# Editing a nanobody against Testis expressed 30

The starting design is a 114-residue nanobody facing Testis expressed 30 from Oncorhynchus mykiss, possibly just one domain of that protein. All structures and binding outcomes here are computed, not measured.

Target: MTIPFGEKHLVAVLSIPANASDVQTAVILTHGAGGDMNFKHLVSLAHALSSNGLLCLRFTCKCLNLVYRVKAYHAVWEYLKNLEKFTIRNIFLGGKQSKLFYNLN

Starting nanobody: QVQLVESGGGLVQAEGSLRLSCLVSGDIGINSPIGWYRQAPGKQREFVARIFSYAPNEYADSVRGRFTISKDNSKKTLYLQMGSLQPEDTAVYYCRLRSFDDYWGQGTQVTVSS

A model of the two together, with the target as the first chain:
Amino acid sequence: MTIPFGEKHLVAVLSIPANASDVQTAVILTHGAGGDMNFKHLVSLAHALSSNGLLCLRFTCKCLNLVYRVKAYHAVWEYLKNLEKFTIRNIFLGGKQSKLFYNLN
Amino acid sequence: QVQLVESGGGLVQAEGSLRLSCLVSGDIGINSPIGWYRQAPGKQREFVARIFSYAPNEYADSVRGRFTISKDNSKKTLYLQMGSLQPEDTAVYYCRLRSFDDYWGQGTQVTVSS
Repeated sequence: MTIPFGEKHLVAVLSIPANASDVQTAVILTHGAGGDMNFKHLVSLAHALSSNGLLCLRFTCKCLNLVYRVKAYHAVWEYLKNLEKFTIRNIFLGGKQSKLFYNLN
Repeated sequence: QVQLVESGGGLVQAEGSLRLSCLVSGDIGINSPIGWYRQAPGKQREFVARIFSYAPNEYADSVRGRFTISKDNSKKTLYLQMGSLQPEDTAVYYCRLRSFDDYWGQGTQVTVSS
């Protein structure tokens, strides 16, 4: 899937829990430097989290510039909050670049 | 706490124009996800338009090209410019702000006469 971002887009994948109507929490998973959203451990983490009822979004951001990356995370956060199918109350950022989960609300 | 106050609704003839405003007050600024929805009598509430920080604004197909969403961060105000209005645009229009909680305004009535 794609998420609009400036004049470009971010490539992303959603991992949706089996009981989607109960989803209230999402996690944005980020890859490390030189990687992408299909890194083996990131995919495994997304599947584990979605199996436990969390909506997981992985996306690829190749740019290392901090300001650019912050804007990309904000765009992904807005995408998740605007999903009509879910009532997302909390969104966390996780993955290799983030050693801690942060509530972005 | 957050409050949303819509204004600018009214009665207008077909092909006319209106500009709706939504004033956001409280601790949360206009930077949270915000947009417009509407509900016609006897119908479900439907999406109209939403604004994005780093992407093109999004519109329902039924209003694309006729409605324009915008905001003024300094005034904490969301706008909806509605042009080429038709009777099927008659509805109560709501602004919606999504933060931790989901906030809705009380709505403003738009009535388009034929």

Numbering is sequential along each chain, not by an antibody scheme. The nanobody lies across a target helix running through K71, H74, W77, E78, K81 and N82. CDR1 rests on that helix, CDR2 reaches over to target P4, F5 and G6, and CDR3 extends toward target R89. Binder Y37, R50 and R96 converge on target E84.

Each mutant is built from, and compared with, the best design so far.

## Mutant 1

Should we worry about R50Q? Binder R50, in CDR2, hydrogen-bonds to target N82 and forms a salt bridge with E84.

Prediction: Yes, binding worsens, and the edit is dropped. No reliable pose emerges. Glutamine is shorter and neutral, so it probably cannot replace the charge pairing.

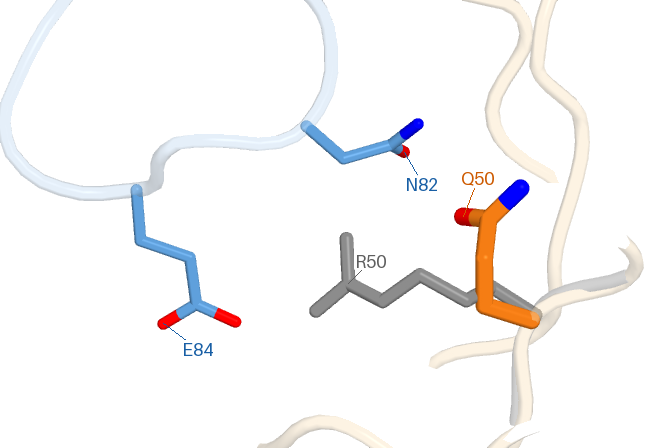
R50Q beside target N82 and E84, with the old side chain gray, the new one orange and target residues blue. Throughout, dashed lines are the polar contacts of just the one model drawn; the text goes by what most predictions agree on, which may be fewer bonds.

## Mutant 2

Is N31G+E58K worth making for tighter binding? Binder N31 (CDR1) grazes target H74 and E78, while E58 (CDR2) has no consistent contact.

Prediction: No, it likely binds far worse, with no dependable placement. Such faint contacts do not explain the loss, and neither edit can be singled out.

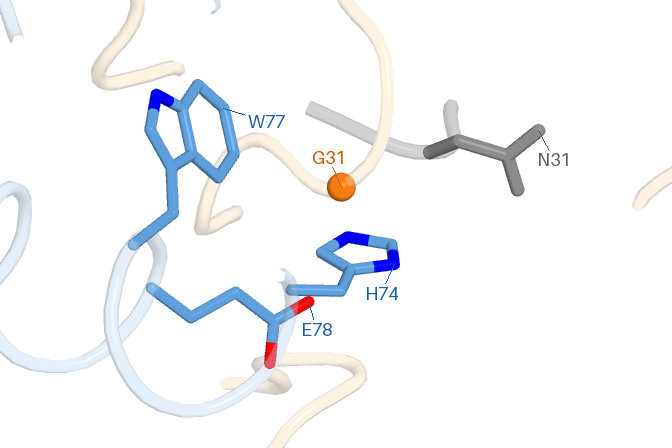
N31G overlaid on the earlier pose, near target H74, W77 and E78.

## Mutant 3

Any benefit from Y54L+R98G? Binder Y54 (CDR2) lies against target F5, K71 and H74, its backbone bonded to G6. Binder R98 (CDR3) rests on target K81 and hydrogen-bonds to the K81 and F86 backbone.

Prediction: None, the pair is a major liability. The pose becomes uncertain, and losing either the ring or the arginine could be responsible.

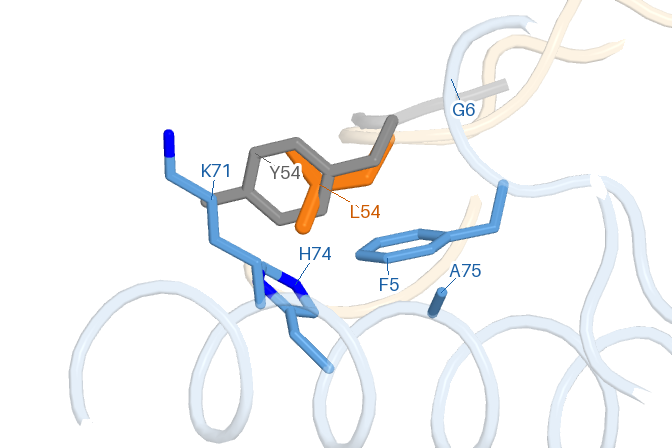
Y54L overlaid on the earlier pose, near target F5, K71 and H74.

## Mutant 4

Might R98L alone damage binding? It replaces the arginine that meets target K81 and F86.

Prediction: Yes, severely, leaving no convincing pose. Leucine's side chain cannot donate hydrogen bonds, suggesting that the target's backbone carbonyls need a partner here.

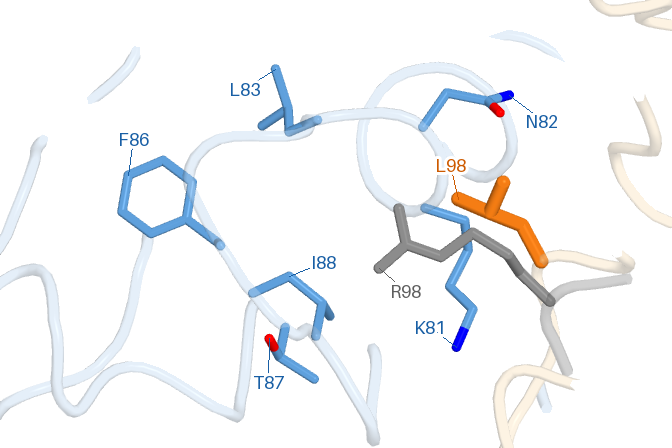
R98L overlaid on the earlier pose, near target K81 and F86.

## Mutant 5

Is S53Y+R98W worth synthesizing? Binder S53 (CDR2) hydrogen-bonds to target E78 through side chain and backbone, and R98 holds the backbone around K81.

Prediction: No, it probably binds far worse, and its placement is unresolved. Either bulky ring could disrupt a close polar fit.

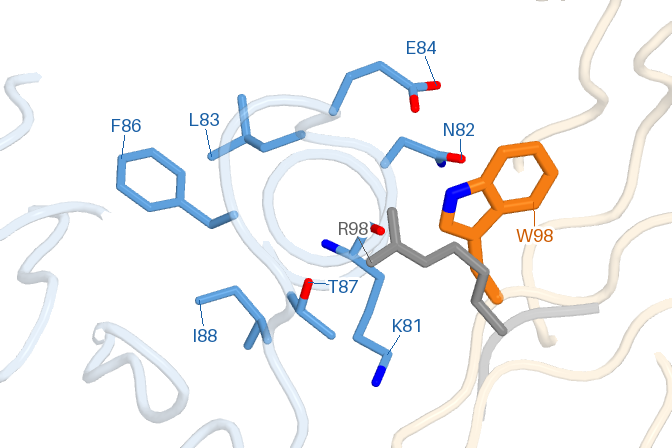
R98W overlaid on the earlier pose, near target K81 and F86.

## Mutant 6

Does R50E help? It reverses the binder charge facing target N82 and E84.

Prediction: No, it is a heavy liability, with no trustworthy pose. Glutamate probably repels E84, which would explain a larger setback than with neutral glutamine.

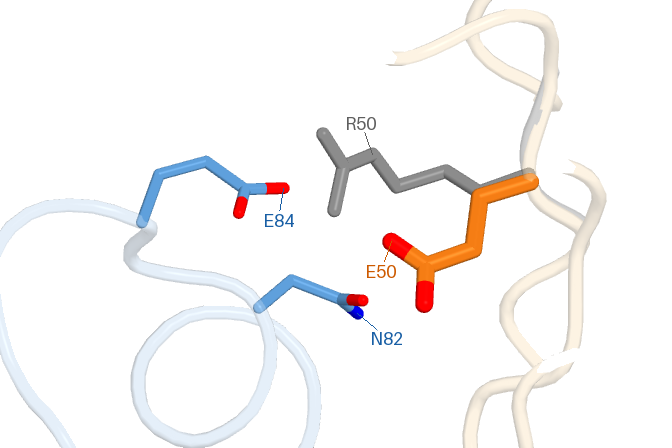
R50E overlaid on the earlier pose, near target N82 and E84.

## Mutant 7

Should F52L concern us? Binder F52, in CDR2, only brushes target E78 and N82.

Prediction: No, it should greatly enhance binding, and this becomes the best design so far. L52 lightly touches target P4, E78 and N82. Binder Y54 gains a hydrogen bond to H74 and contact with A75, while R50 loses a bond to N82. The smaller side chain may let CDR2 settle better.

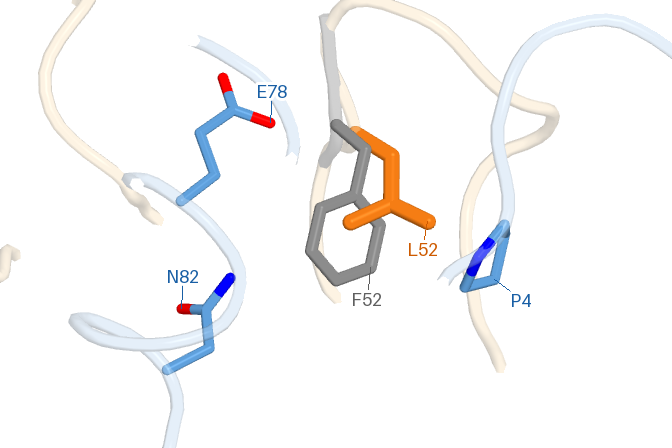
F52L beside target P4, E78 and N82.

## Mutant 8

Is R98Y worth making? In the L52 design, binder R98 bonds to the backbone of target K81, L83 and F86.

Prediction: No, expect far weaker binding and no settled pose. Tyrosine's hydroxyl, fixed on a rigid ring, seems a poor substitute for arginine's flexible reach and multiple donors.

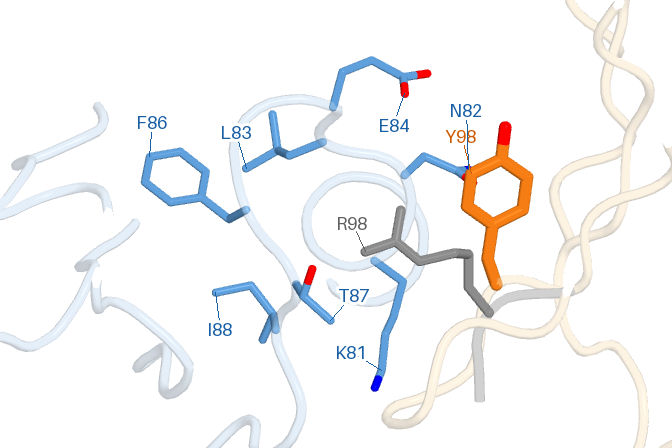
R98Y overlaid on the earlier pose, near target K81, L83 and F86.

## Mutant 9

Any gain from E58F? Binder E58 now just skims target P4.

Prediction: None, binding is far worse. F58 finds no lasting contact, binder Y54 leaves target A75, and R50 regains its bond to N82. These small shifts do not account for the drop.

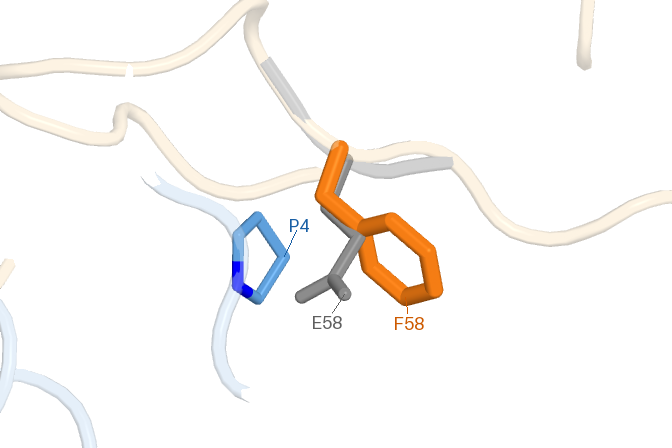
E58F near target P4.

## Mutant 10

Could S53T+F100Q hurt? Binder S53 bonds to target E78, and F100, in CDR3, leans on target R89.

Prediction: No, binding should improve, and both edits carry forward with L52. T53 keeps the E78 bonds while also touching and hydrogen-bonding to H74. Q100 stays against R89 and bonds to N90. Binder P33 gains contact with E78, while Y54 loses its H74 bond and A75 contact. Either edit's added hydrogen bonding could contribute.

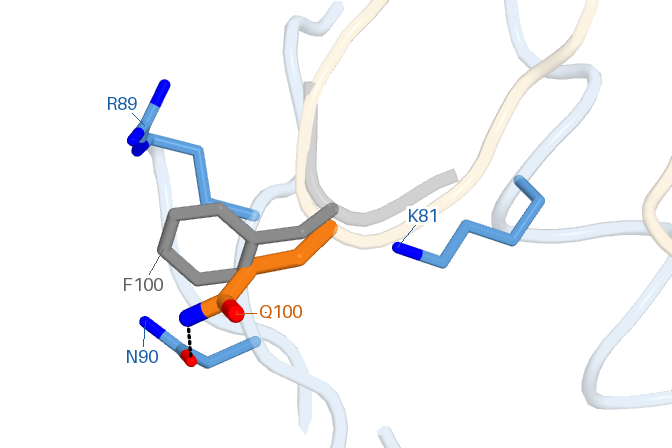
F100Q beside target K81, R89 and N90.

## Mutant 11

Is P33D+P56A worth synthesizing? Binder P33 (CDR1) nestles against target W77, E78 and K81, while P56 (CDR2) grazes G6 and E7.

Prediction: No, it likely binds far worse, without a credible pose. Aspartate may repel E78, and removing either proline could loosen a loop.

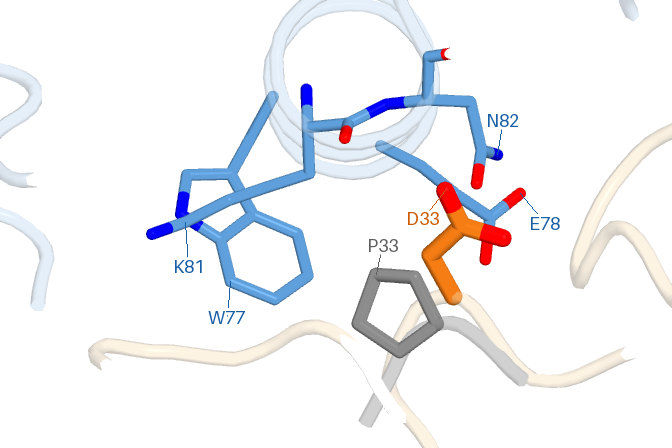
P33D overlaid on the earlier pose, near target W77, E78 and K81.

## Mutant 12

Any benefit from P33H+Q100E? Binder P33 contacts target W77, E78 and K81, and Q100 meets R89 and N90.

Prediction: None, the pair costs a great deal. H33 keeps those helix contacts and adds a bond to E78. E100 trades R89 and N90 for target N105, despite a charge that might attract R89. That lost anchoring may matter, but so may the lost proline.

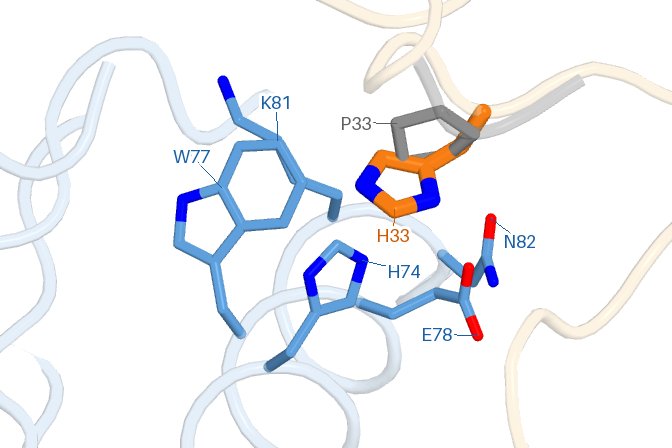
P33H beside target W77, E78 and K81.

## Mutant 13

Should we worry about Y54V+D101H? Binder Y54 spans target F5, K71 and H74, and D101 (CDR3) forms a salt bridge with R89.

Prediction: Yes, binding worsens. V54 keeps F5 and the G6 backbone bond but exchanges K71 and H74 for A75. H101 only brushes target T87 and R89. Binder R98 regains backbone bonds, while Q100 loses N90. The missing ring and salt bridge are both plausible causes.

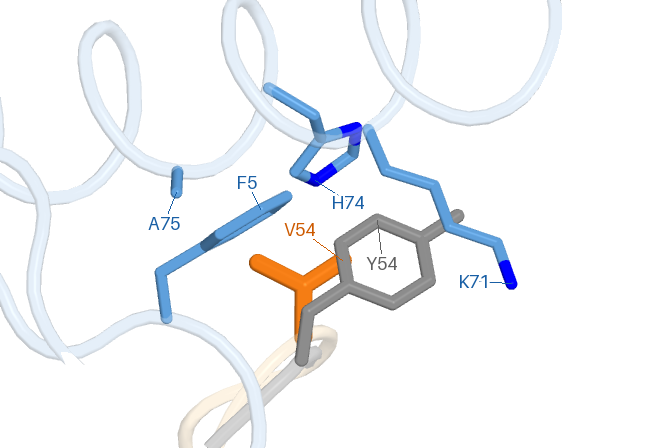
Y54V beside target F5, K71, H74 and A75.

## Mutant 14

Is Y54D worth making? It replaces the binder ring lying against target F5, K71 and H74.

Prediction: No, it probably binds far worse. D54 retains F5, K71 and the G6 bond but loses H74, and binder Q100 loses N90. A small charged group apparently cannot cover this patch, even with a lysine nearby.

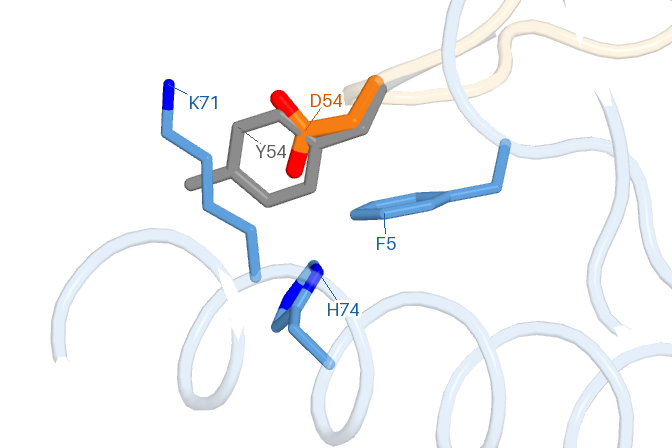
Y54D beside target F5, K71 and H74.

## Mutant 15

Does R98E offer anything? Binder R98 currently rests on target K81 and bonds to its backbone.

Prediction: No, it is a serious liability, and no firm pose appears. Glutamate might seem suited to lysine, but it cannot donate a hydrogen bond to a backbone carbonyl.

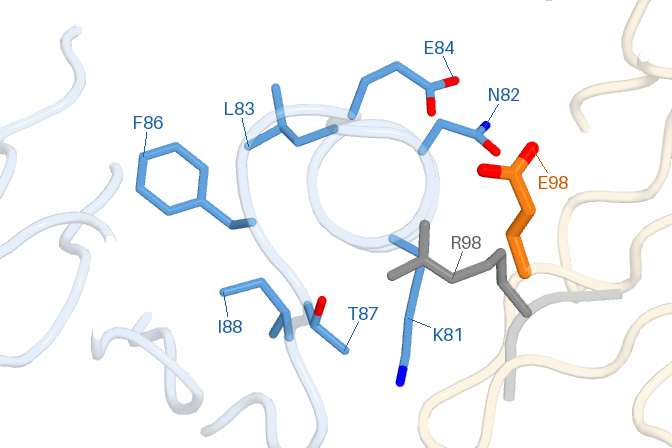
R98E overlaid on the earlier pose, near target K81 and F86.

## Mutant 16

Might Y54L+R98V harm binding? Binder Y54 covers target F5, K71 and H74, while R98 holds K81.

Prediction: Yes, greatly, and the placement is unreliable. Aliphatic side chains offer neither a flat ring nor hydrogen-bond donors, though the two effects cannot be separated here.

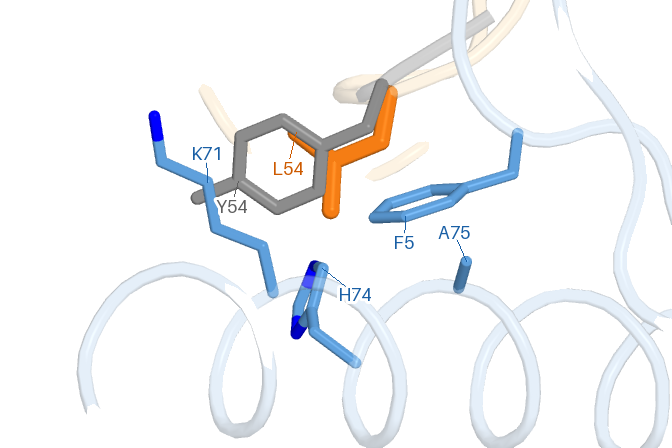
Y54L near target F5, K71 and H74.

## Mutant 17

Is Y54R worth synthesizing? It changes the binder tyrosine between target F5, K71 and H74.

Prediction: No, expect much weaker binding, with no clear pose. Arginine may repel K71 and, like the other replacements, lacks the aromatic ring this patch seems to prefer.

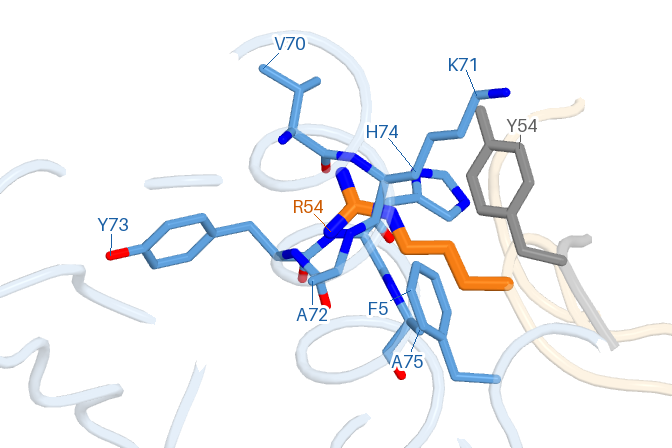
Y54R overlaid on the earlier pose, near target F5, K71 and H74.

## Mutant 18

Any benefit from L52T+R96K? Binder L52 now sits against target P4, and R96 (CDR3) forms a salt bridge with E84.

Prediction: None, binding is far worse. T52 leaves P4 and merely grazes E78, while K96 hardly reaches E84. Threonine may be too small, or lysine too short despite keeping the charge.

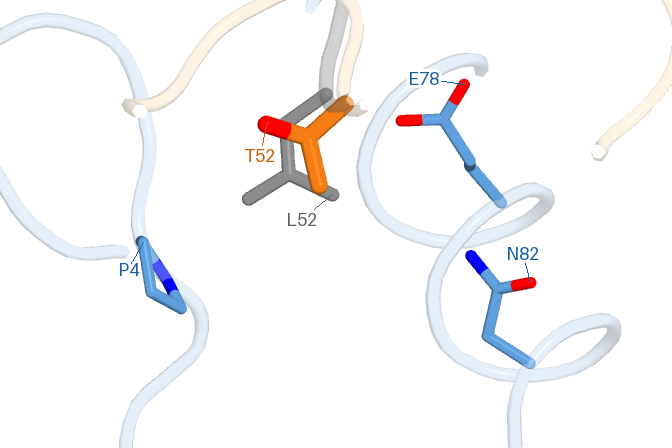
L52T beside target P4, E78 and N82.

## Mutant 19

Should P33Q concern us? Binder P33 fits against target W77, E78 and K81.

Prediction: Yes, binding worsens sharply. Q33 keeps W77 and E78 and bonds to the latter, but loses K81. Binder N31 gains W77, while Q100 loses N90. Proline's compact, rigid shape seems more valuable than an added hydrogen bond.

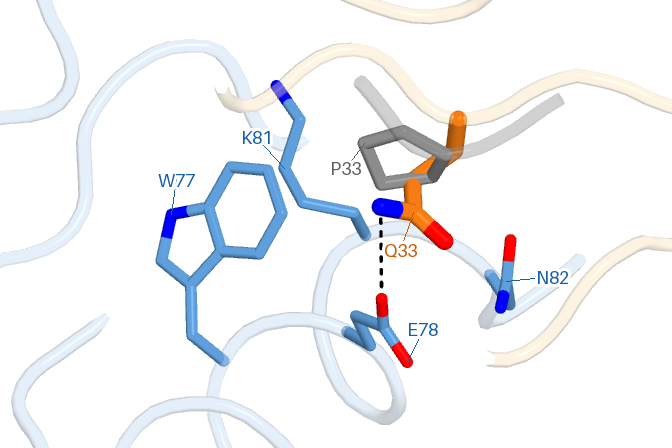
P33Q beside target W77, E78 and K81.

## What this target wants from a binder

The best design overall is mutant 10, carrying F52L+S53T+F100Q. Its modelled interface is confident, and it is predicted to bind far better than the start.

Final nanobody: QVQLVESGGGLVQAEGSLRLSCLVSGDIGINSPIGWYRQAPGKQREFVARILTYAPNEYADSVRGRFTISKDNSKKTLYLQMGSLQPEDTAVYYCRLRSQDDYWGQGTQVTVSS

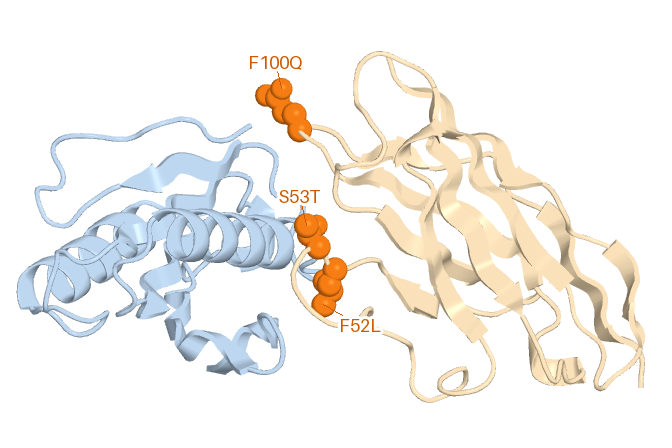
The final complex, with the target pale blue, the binder pale orange and the changed side chains as orange spheres.

The predictions favor arginine at binder 50 and 96, alongside Y37, around target E84, and arginine at 98 for the backbone near K81. They favor proline at 33 against the helix, tyrosine at 54 across target F5, K71 and H74, and leucine over phenylalanine at 52. Binder T53 and Q100, tested as a pair, supply hydrogen bonds to target H74, E78 and N90, while D101 pairs with R89. Support for R96 and D101 also comes only from paired edits.

The predictions argue against replacing binder R50, Y54 or R98, putting polar side chains at 33, or assuming that a peripheral position such as 58 is free to change.